What is the target, and what does the binder look like before any mutation? The target is an RCK N-terminal domain-containing protein; RCK domains are best known as regulatory parts of potassium channels and transporters. The binder is a nanobody of 124 residues. All structures here are computed models, and each mutant's effect on binding is judged in silico from a model's view of the interface, not measured at the bench.

Target sequence: MIAIFTVGADEIRIKQMEKIAEAWGFAGKYMDSKILLNDAKKKRFNSVLVMDQEALDDNAKMELKNLGIEIIDFRNKKVLEKKIL

Starting design: QVQLQESGGGLVQAGESLRLSCAASGGTISSYGMGWFRQAPGKEREFVASISWSGDSTYAMDFVKGRFTISRDNSKNTLYLQMNSLKPEDTAVYYCAAGDFLGVLVNRSLYDYWGQGTQVTVSS

How does the starting design sit? Residues are counted sequentially along each chain, not by an antibody numbering scheme. The long CDR3 loop does most of the work. Binder Val104 and Val106 pair backbone to backbone with target Lys29 and Ala27, like an added strand. Around them, Leu102 packs on target Ile35 and Asn38, while Asp100 and Asp112 form salt bridges with target Lys42 and Arg44. From CDR2, Tyr59 rests on target Glu18, Phe26 and Lys29 and hydrogen-bonds to Glu18. In the framework, Asp62 pairs with target Lys15.

## Mutant 1: leucine 110 to isoleucine

Leu110, late in CDR3, packs on target Met1, Ala27 and Arg44. I only have budget for variants that improve binding. Does leucine 110 to isoleucine qualify?

Result: It doesn't; predicted binding goes down, and the starting design remains the best design so far. Ile110 keeps only Arg44, and the salt bridge between binder Asp112 and Arg44 is lost, despite new CDR2 contacts. Isoleucine is as greasy as leucine but branches closer to the backbone, which may suit this spot less well.

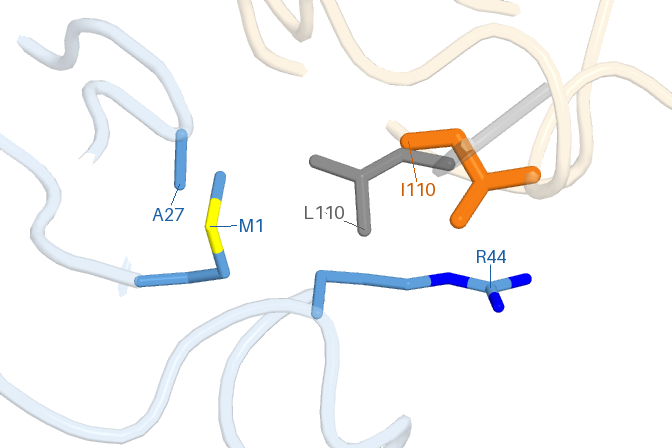
Leucine 110 to isoleucine, with the old side chain in gray, the new one in orange and target Met1, Ala27 and Arg44 in blue. The close-ups each come from a single predicted structure, whose polar contacts are dashed; only those that persist from model to model count as bonds in the text.

## Mutant 2: leucine 105 to alanine

Leu105, near the middle of CDR3, packs on target Tyr30 and Arg44. Does leucine 105 to alanine cost us anything in binding to the target?

Result: Yes, a great deal of binding is lost in the prediction, and the best design so far is unchanged. The model no longer settles on a way to dock the binder. Alanine is probably too small to replace the greasy surface leucine provides.

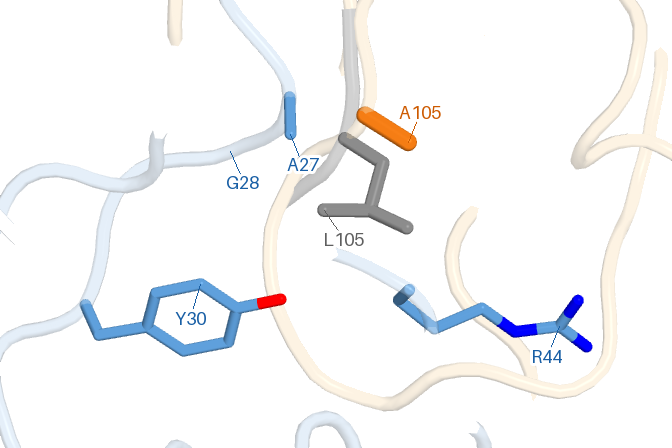
Leucine 105 to alanine, shown with target Ala27, Gly28, Tyr30 and Arg44.

## Mutant 3: phenylalanine 101 to tyrosine

Phe101 packs on target Asp39 from the early part of CDR3. Is the interaction with the target likely to be reinforced by phenylalanine 101 to tyrosine?

Result: No, it is likely to be badly undermined, so the mutation is dropped. The modelled complex loses its definite arrangement. Tyrosine adds only a hydroxyl to the ring, so there may be little room to spare here, though the single listed contact doesn't show why the drop is so large.

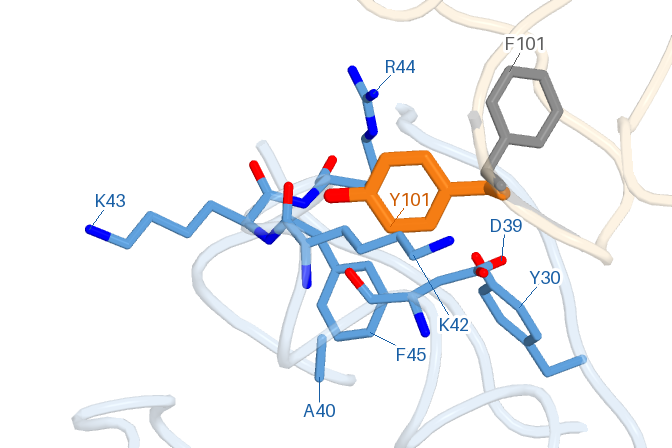
Phenylalanine 101 to tyrosine, laid onto the earlier design's pose, near target Tyr30, Asp39, Ala40, Lys42, Lys43, Arg44 and Phe45.

## Mutant 4: asparagine 107 to lysine

Asn107, in CDR3, packs on target Met1. Is it true that asparagine 107 to lysine would leave binding to the target unaffected?

Result: No, binding would be expected to drop, and the best design so far stays in place. Yet Lys107 still packs on Met1 and adds target Gly25, while binder Leu105 gains Ala27. The contacts don't explain the loss.

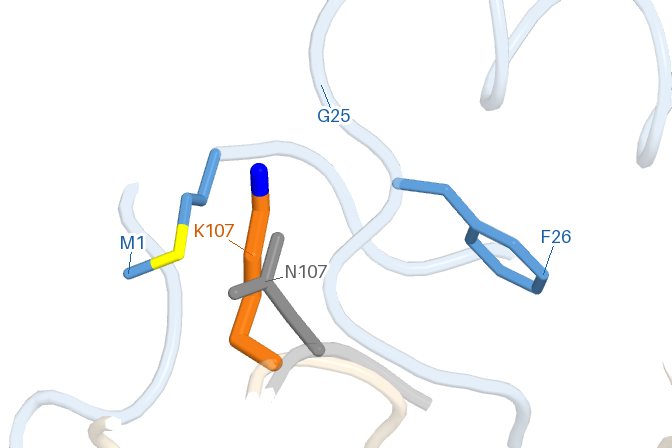
Asparagine 107 to lysine, beside target Met1, Gly25 and Phe26.

## Mutant 5: aspartate 112 to glutamate

Asp112, at the end of CDR3, forms a salt bridge with target Arg44. I only have budget for variants that improve binding. Does aspartate 112 to glutamate qualify?

Result: It doesn't; computed binding goes down and the mutation is not kept. Glu112 merely grazes Arg44, and the salt bridge is gone. The charge is the same but the side chain is longer, so the shorter aspartate probably fits this pairing better.

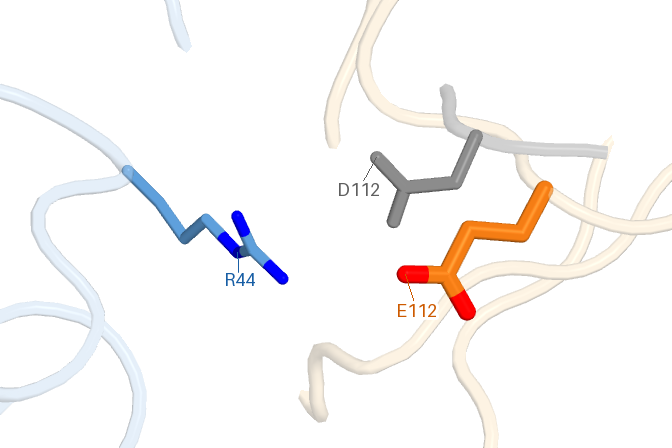
Aspartate 112 to glutamate, facing target Arg44.

## Mutant 6: phenylalanine 101 to tryptophan

The best design so far still has Phe101 packed on target Asp39. Does phenylalanine 101 to tryptophan cost us anything in binding to the target?

Result: Yes, the prediction shows a severe loss, and Phe101 stays. Again the model finds no dependable placement for the binder. Tryptophan is bulkier than phenylalanine, which fits the idea that space is short at this position.

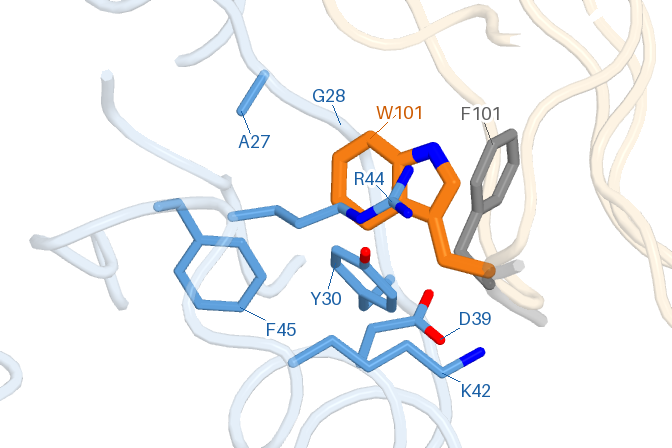
Phenylalanine 101 to tryptophan, with target Ala27, Gly28, Tyr30, Asp39, Lys42, Arg44 and Phe45 drawn.

## Mutant 7: glycine 103 to alanine

Gly103 has no side chain; its backbone hydrogen-bonds to target Asp39. Is the interaction with the target likely to be reinforced by glycine 103 to alanine?

Result: No, the model expects it to be heavily undermined, and the best design so far carries on as before. The binding arrangement becomes uncertain. Even one added methyl group may crowd this close backbone contact or restrict the loop's shape.

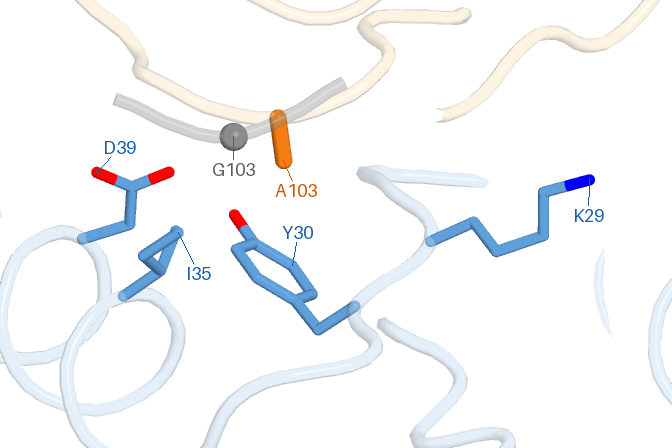
Glycine 103 to alanine, near target Lys29, Tyr30, Ile35 and Asp39.

## Mutant 8: aspartate 100 to glutamate

Asp100 opens the CDR3 contact: its side chain packs on target Lys42 and forms a salt bridge with it, and its backbone hydrogen-bonds to Arg44. Is it true that aspartate 100 to glutamate would leave binding to the target unaffected?

Result: No, binding would drop, by the model's estimate, and Asp100 is retained. The backbone bond to Arg44 survives, but both contacts with Lys42 disappear. The longer glutamate probably places its charge less favorably.

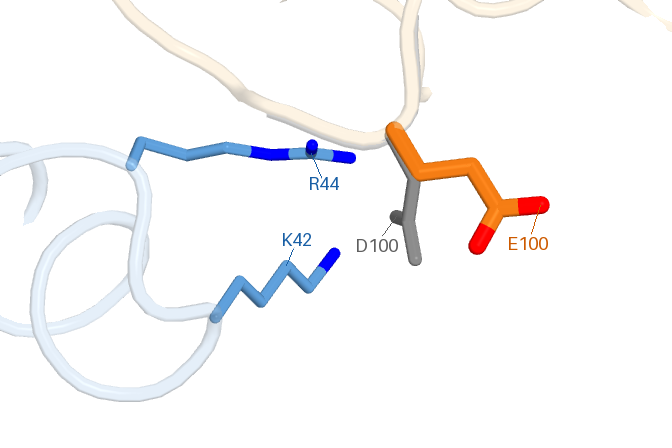
Aspartate 100 to glutamate, with target Lys42 and Arg44.

## Mutant 9: leucine 105 to valine

Leu105 is still in the best design so far, packing on target Tyr30 and Arg44. I only have budget for variants that improve binding. Does leucine 105 to valine qualify?

Result: It doesn't; predicted binding falls steeply, and leucine is kept. The docked position is no longer reliable. Valine is greasy but shorter than leucine, so reach seems to matter here as well as greasiness.

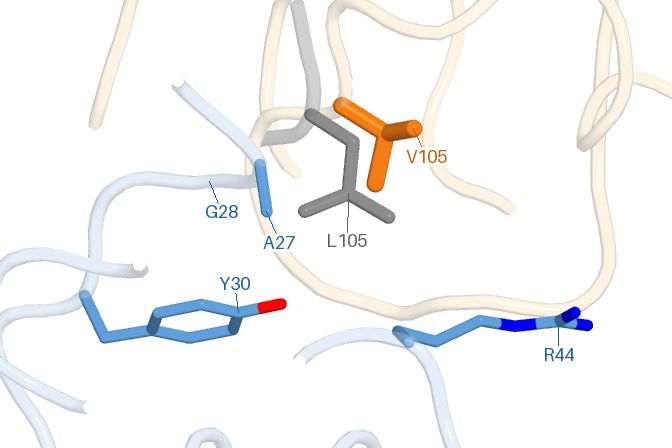
Leucine 105 to valine, beside target Ala27, Gly28, Tyr30 and Arg44.

## Mutant 10: glycine 103 to tyrosine

Gly103 offers target Asp39 a backbone hydrogen bond. Does glycine 103 to tyrosine cost us anything in binding to the target?

Result: Yes, most of the predicted binding is lost, so glycine remains. The model can't place this mutant with confidence. A large ring likely has nowhere to go where the loop runs close to the target.

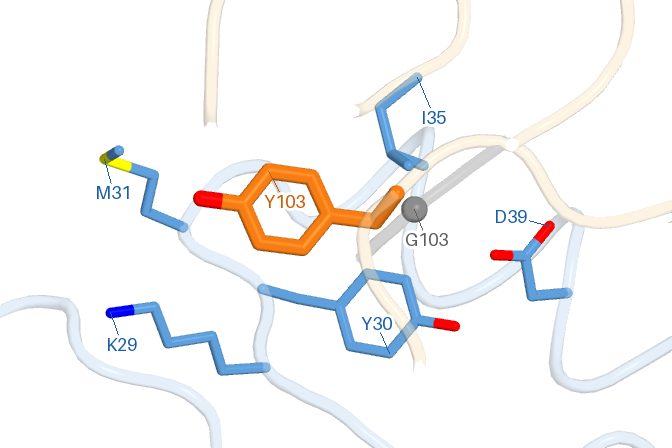
Glycine 103 to tyrosine, laid onto the earlier design's pose, with target Lys29, Tyr30, Met31, Ile35 and Asp39.

## Mutant 11: aspartate 112 to glutamine

Asp112 holds its salt bridge with target Arg44. Is the interaction with the target likely to be reinforced by aspartate 112 to glutamine?

Result: No, it is likely undermined, and the best design so far doesn't change. Gln112 has only a marginal contact with Arg44. Elsewhere, CDR2 and Asp62 gain polar contacts, while Tyr59, Leu105 and Leu110 each lose some packing. Glutamine carries no charge, so it can't rebuild the salt bridge, which probably accounts for part of the loss.

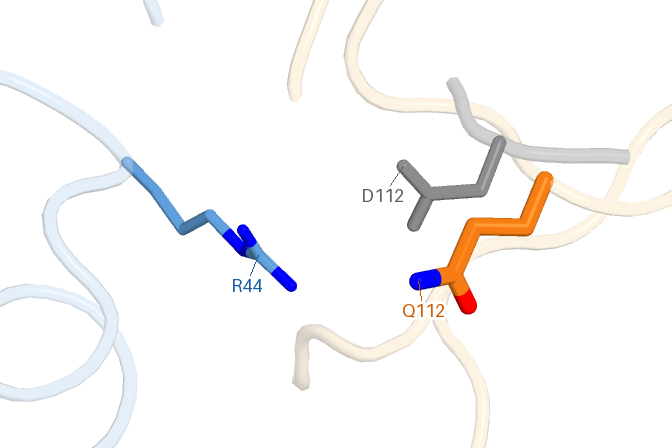
Aspartate 112 to glutamine, next to target Arg44.

## Mutant 12: valine 106 to tyrosine

Val106 packs on target Phe26 while its backbone pairs with that of Ala27. Is it true that valine 106 to tyrosine would leave binding to the target unaffected?

Result: No, binding would drop drastically in the prediction, and valine stays. The mutant's pose is left unresolved. The much larger tyrosine may not fit in the space valine fills beside the paired backbones.

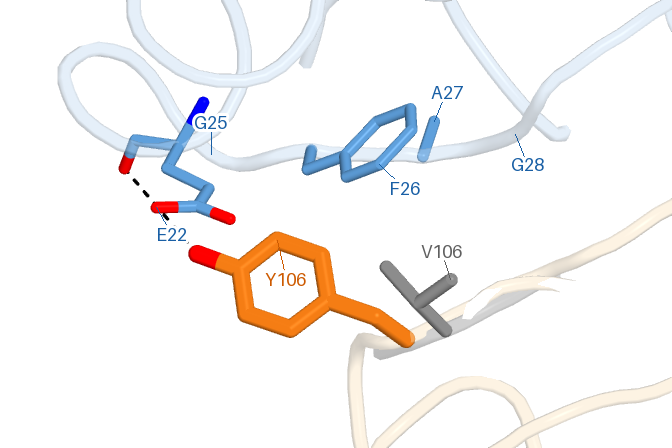
Valine 106 to tyrosine, with target Glu22, Gly25, Phe26, Ala27 and Gly28.

## Mutant 13: aspartate 112 to tyrosine

Asp112 is again the residue in question, with its salt bridge to target Arg44. I only have budget for variants that improve binding. Does aspartate 112 to tyrosine qualify?

Result: It doesn't; modelled binding collapses, and aspartate is kept. No trustworthy docking emerges. Tyrosine gives up the negative charge and adds bulk, and either could contribute.

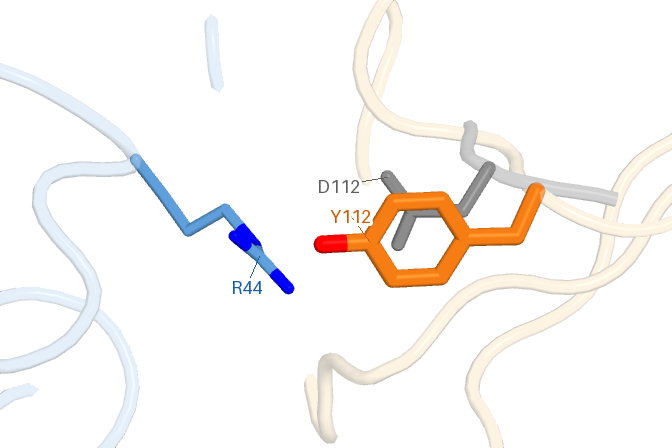
Aspartate 112 to tyrosine, near target Arg44.

## Mutant 14: leucine 110 to lysine

Leu110 packs on target Met1, Ala27 and Arg44. Does leucine 110 to lysine cost us anything in binding to the target?

Result: Yes, some binding is lost according to the prediction, and leucine stays for now. The binder shifts on the target. Lys110 still packs on Arg44 but loses Met1 and Ala27, and Tyr59, Leu105 and Asn107 lose contacts too. Placing one positive charge beside another is probably unfavorable.

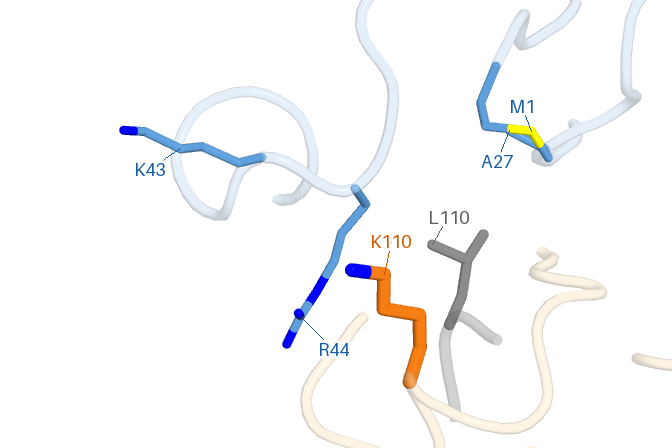
Leucine 110 to lysine, with target Met1, Ala27, Lys43 and Arg44.

## Mutant 15: leucine 105 to glutamate

Leu105 packs on target Tyr30 and Arg44. Is the interaction with the target likely to be reinforced by leucine 105 to glutamate?

Result: No, the model has it profoundly undermined, and the best design so far stands. The complex has no clear predicted geometry. A negative charge near Arg44 might look attractive, but it doesn't seem to make up for losing a greasy side chain.

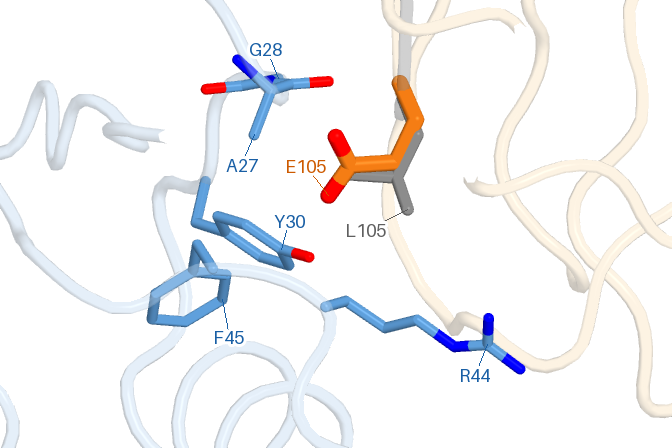
Leucine 105 to glutamate, laid onto the earlier design's pose, near target Ala27, Gly28, Tyr30, Arg44 and Phe45.

## Mutant 16: leucine 110 to phenylalanine

Leu110, with its packing on target Met1, Ala27 and Arg44, is mutated once more. Is it true that leucine 110 to phenylalanine would leave binding to the target unaffected?

Result: No, binding would rise, the model predicts, and this mutant becomes the best design so far. Phe110 packs on Met1 and Arg44. In CDR2, Trp53 now packs on target Ile35, Asp56 on Met31, and the Thr58 backbone hydrogen-bonds to Lys29; Tyr59, Leu105 and Asn107 each give up a contact. A flat aromatic ring can sit well against a positively charged arginine, which may be the advantage.

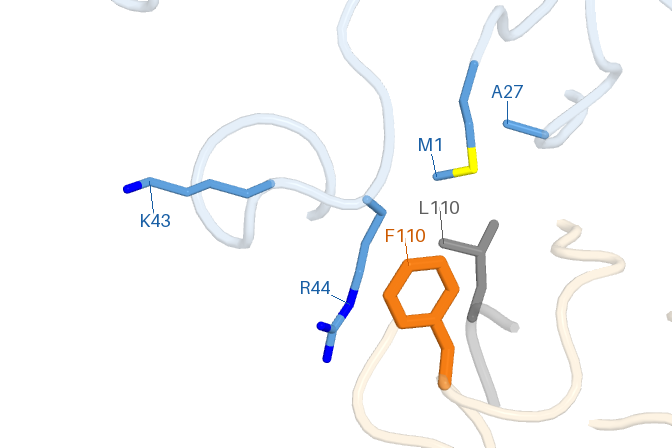
Leucine 110 to phenylalanine, with target Met1, Ala27, Lys43 and Arg44.

## Mutant 17: tryptophan 53 to valine

The best design so far now carries Phe110. In it, Trp53 of CDR2 packs on target Ile35. I only have budget for variants that improve binding. Does tryptophan 53 to valine qualify?

Result: It qualifies; predicted binding goes up, and Val53 is carried forward together with Phe110. Val53 hardly reaches Ile35, while neighboring Ser57 now packs on target Lys29. The contacts don't fully explain the gain; a smaller side chain may simply let CDR2 settle better.

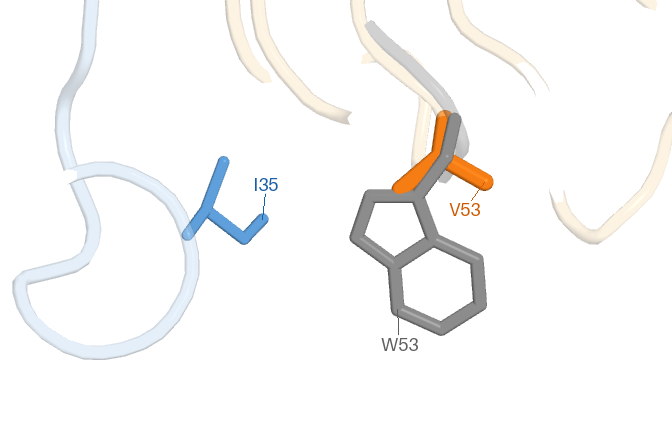
Tryptophan 53 to valine, beside target Ile35.

## Mutant 18: leucine 105 to alanine, with Val53 and Phe110

In this newer background, Leu105 packs on target Arg44 alone. Does leucine 105 to alanine cost us anything in binding to the target?

Result: Yes, the predicted loss is again very large, and Leu105 stays. The model loses its grip on how the two proteins fit together, as it did in the original background. Alanine's small size remains the likeliest problem.

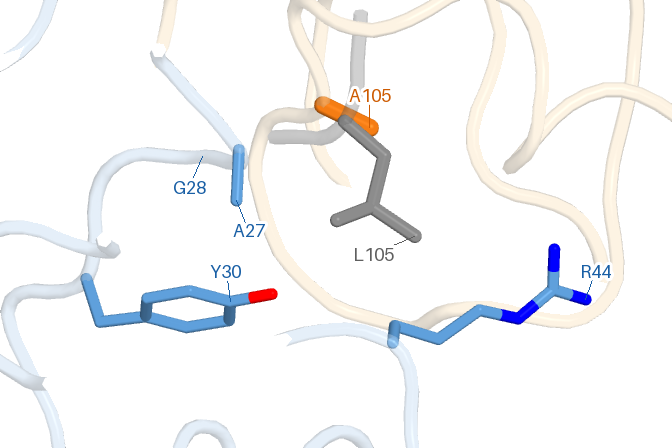
Leucine 105 to alanine in the newer background, with target Ala27, Gly28, Tyr30 and Arg44.

## Mutant 19: tyrosine 59 to proline

Tyr59 of CDR2 now packs on target Glu18, Glu22 and Phe26 and hydrogen-bonds to Glu22. Is the interaction with the target likely to be reinforced by tyrosine 59 to proline?

Result: No, it is likely to be greatly undermined, and tyrosine is kept. Pro59 holds no lasting contact with the target. Nearby, Ser57 and Thr58 lose Lys29, and Lys65 loses its salt bridge with Glu18, though Leu105 and Phe110 each gain a contact. Proline has neither an aromatic ring nor a hydroxyl, so it can't replace what tyrosine offers.

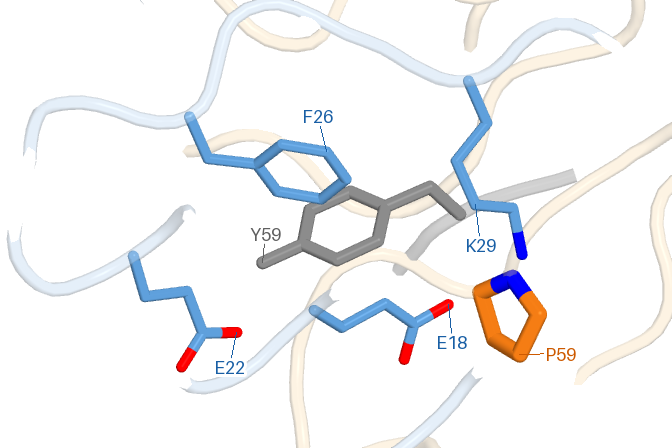
Tyrosine 59 to proline, with target Glu18, Glu22, Phe26 and Lys29.

## The final design

Which design is the overall best? It is the one with Val53 and Phe110, predicted to bind far better than the starting design.

Final design: QVQLQESGGGLVQAGESLRLSCAASGGTISSYGMGWFRQAPGKEREFVASISVSGDSTYAMDFVKGRFTISRDNSKNTLYLQMNSLKPEDTAVYYCAAGDFLGVLVNRSFYDYWGQGTQVTVSS

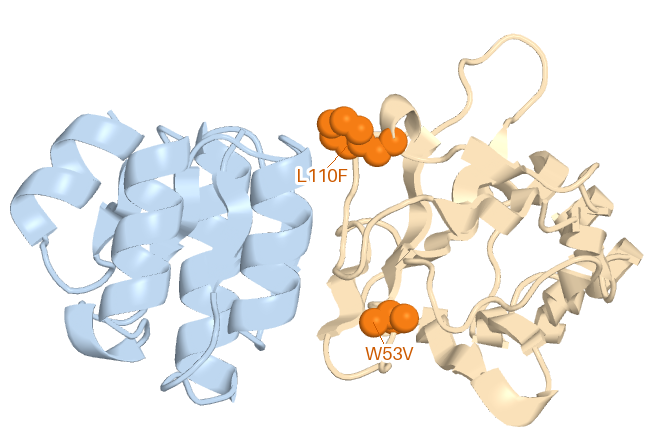
The whole final complex, with the target in pale blue, the binder in pale orange and the side chains that differ from the start as orange spheres.

## What this target wants from a binder

Which positions carry the interface? In the models, the center is CDR3, where Val104 and Val106 pair with the backbone of target Lys29 and Ala27. The predictions favor keeping valine at 106 over a bulky tyrosine. They also favor glycine at 103, where both alanine and tyrosine do great harm, and phenylalanine at 101, where neither larger aromatic is tolerated.

What kind of side chain does each remaining position need? Position 105 favors leucine: alanine, valine and glutamate all fail badly, so both length and greasiness seem to count. Position 110, against target Arg44, favors phenylalanine over leucine, with isoleucine and lysine worse than leucine. Positions 100 and 112 favor aspartate, whose short, negative side chain faces Lys42 or Arg44. In CDR2, tyrosine at 59 serves the patch formed by Glu18, Glu22 and Phe26, though proline is the only alternative tried. Valine at 53 is favored over tryptophan, for reasons that remain unclear.

What is best avoided? The predictions speak against adding bulk at 101, 103 or 106, trimming Leu105, lengthening the aspartates at 100 and 112, and placing positive charge at 110, next to Arg44. Lysine at 107 is also unfavorable, without an evident cause. Leu102 and Val104 keep their contacts throughout the final model but are never mutated, so their importance is inferred, not tested.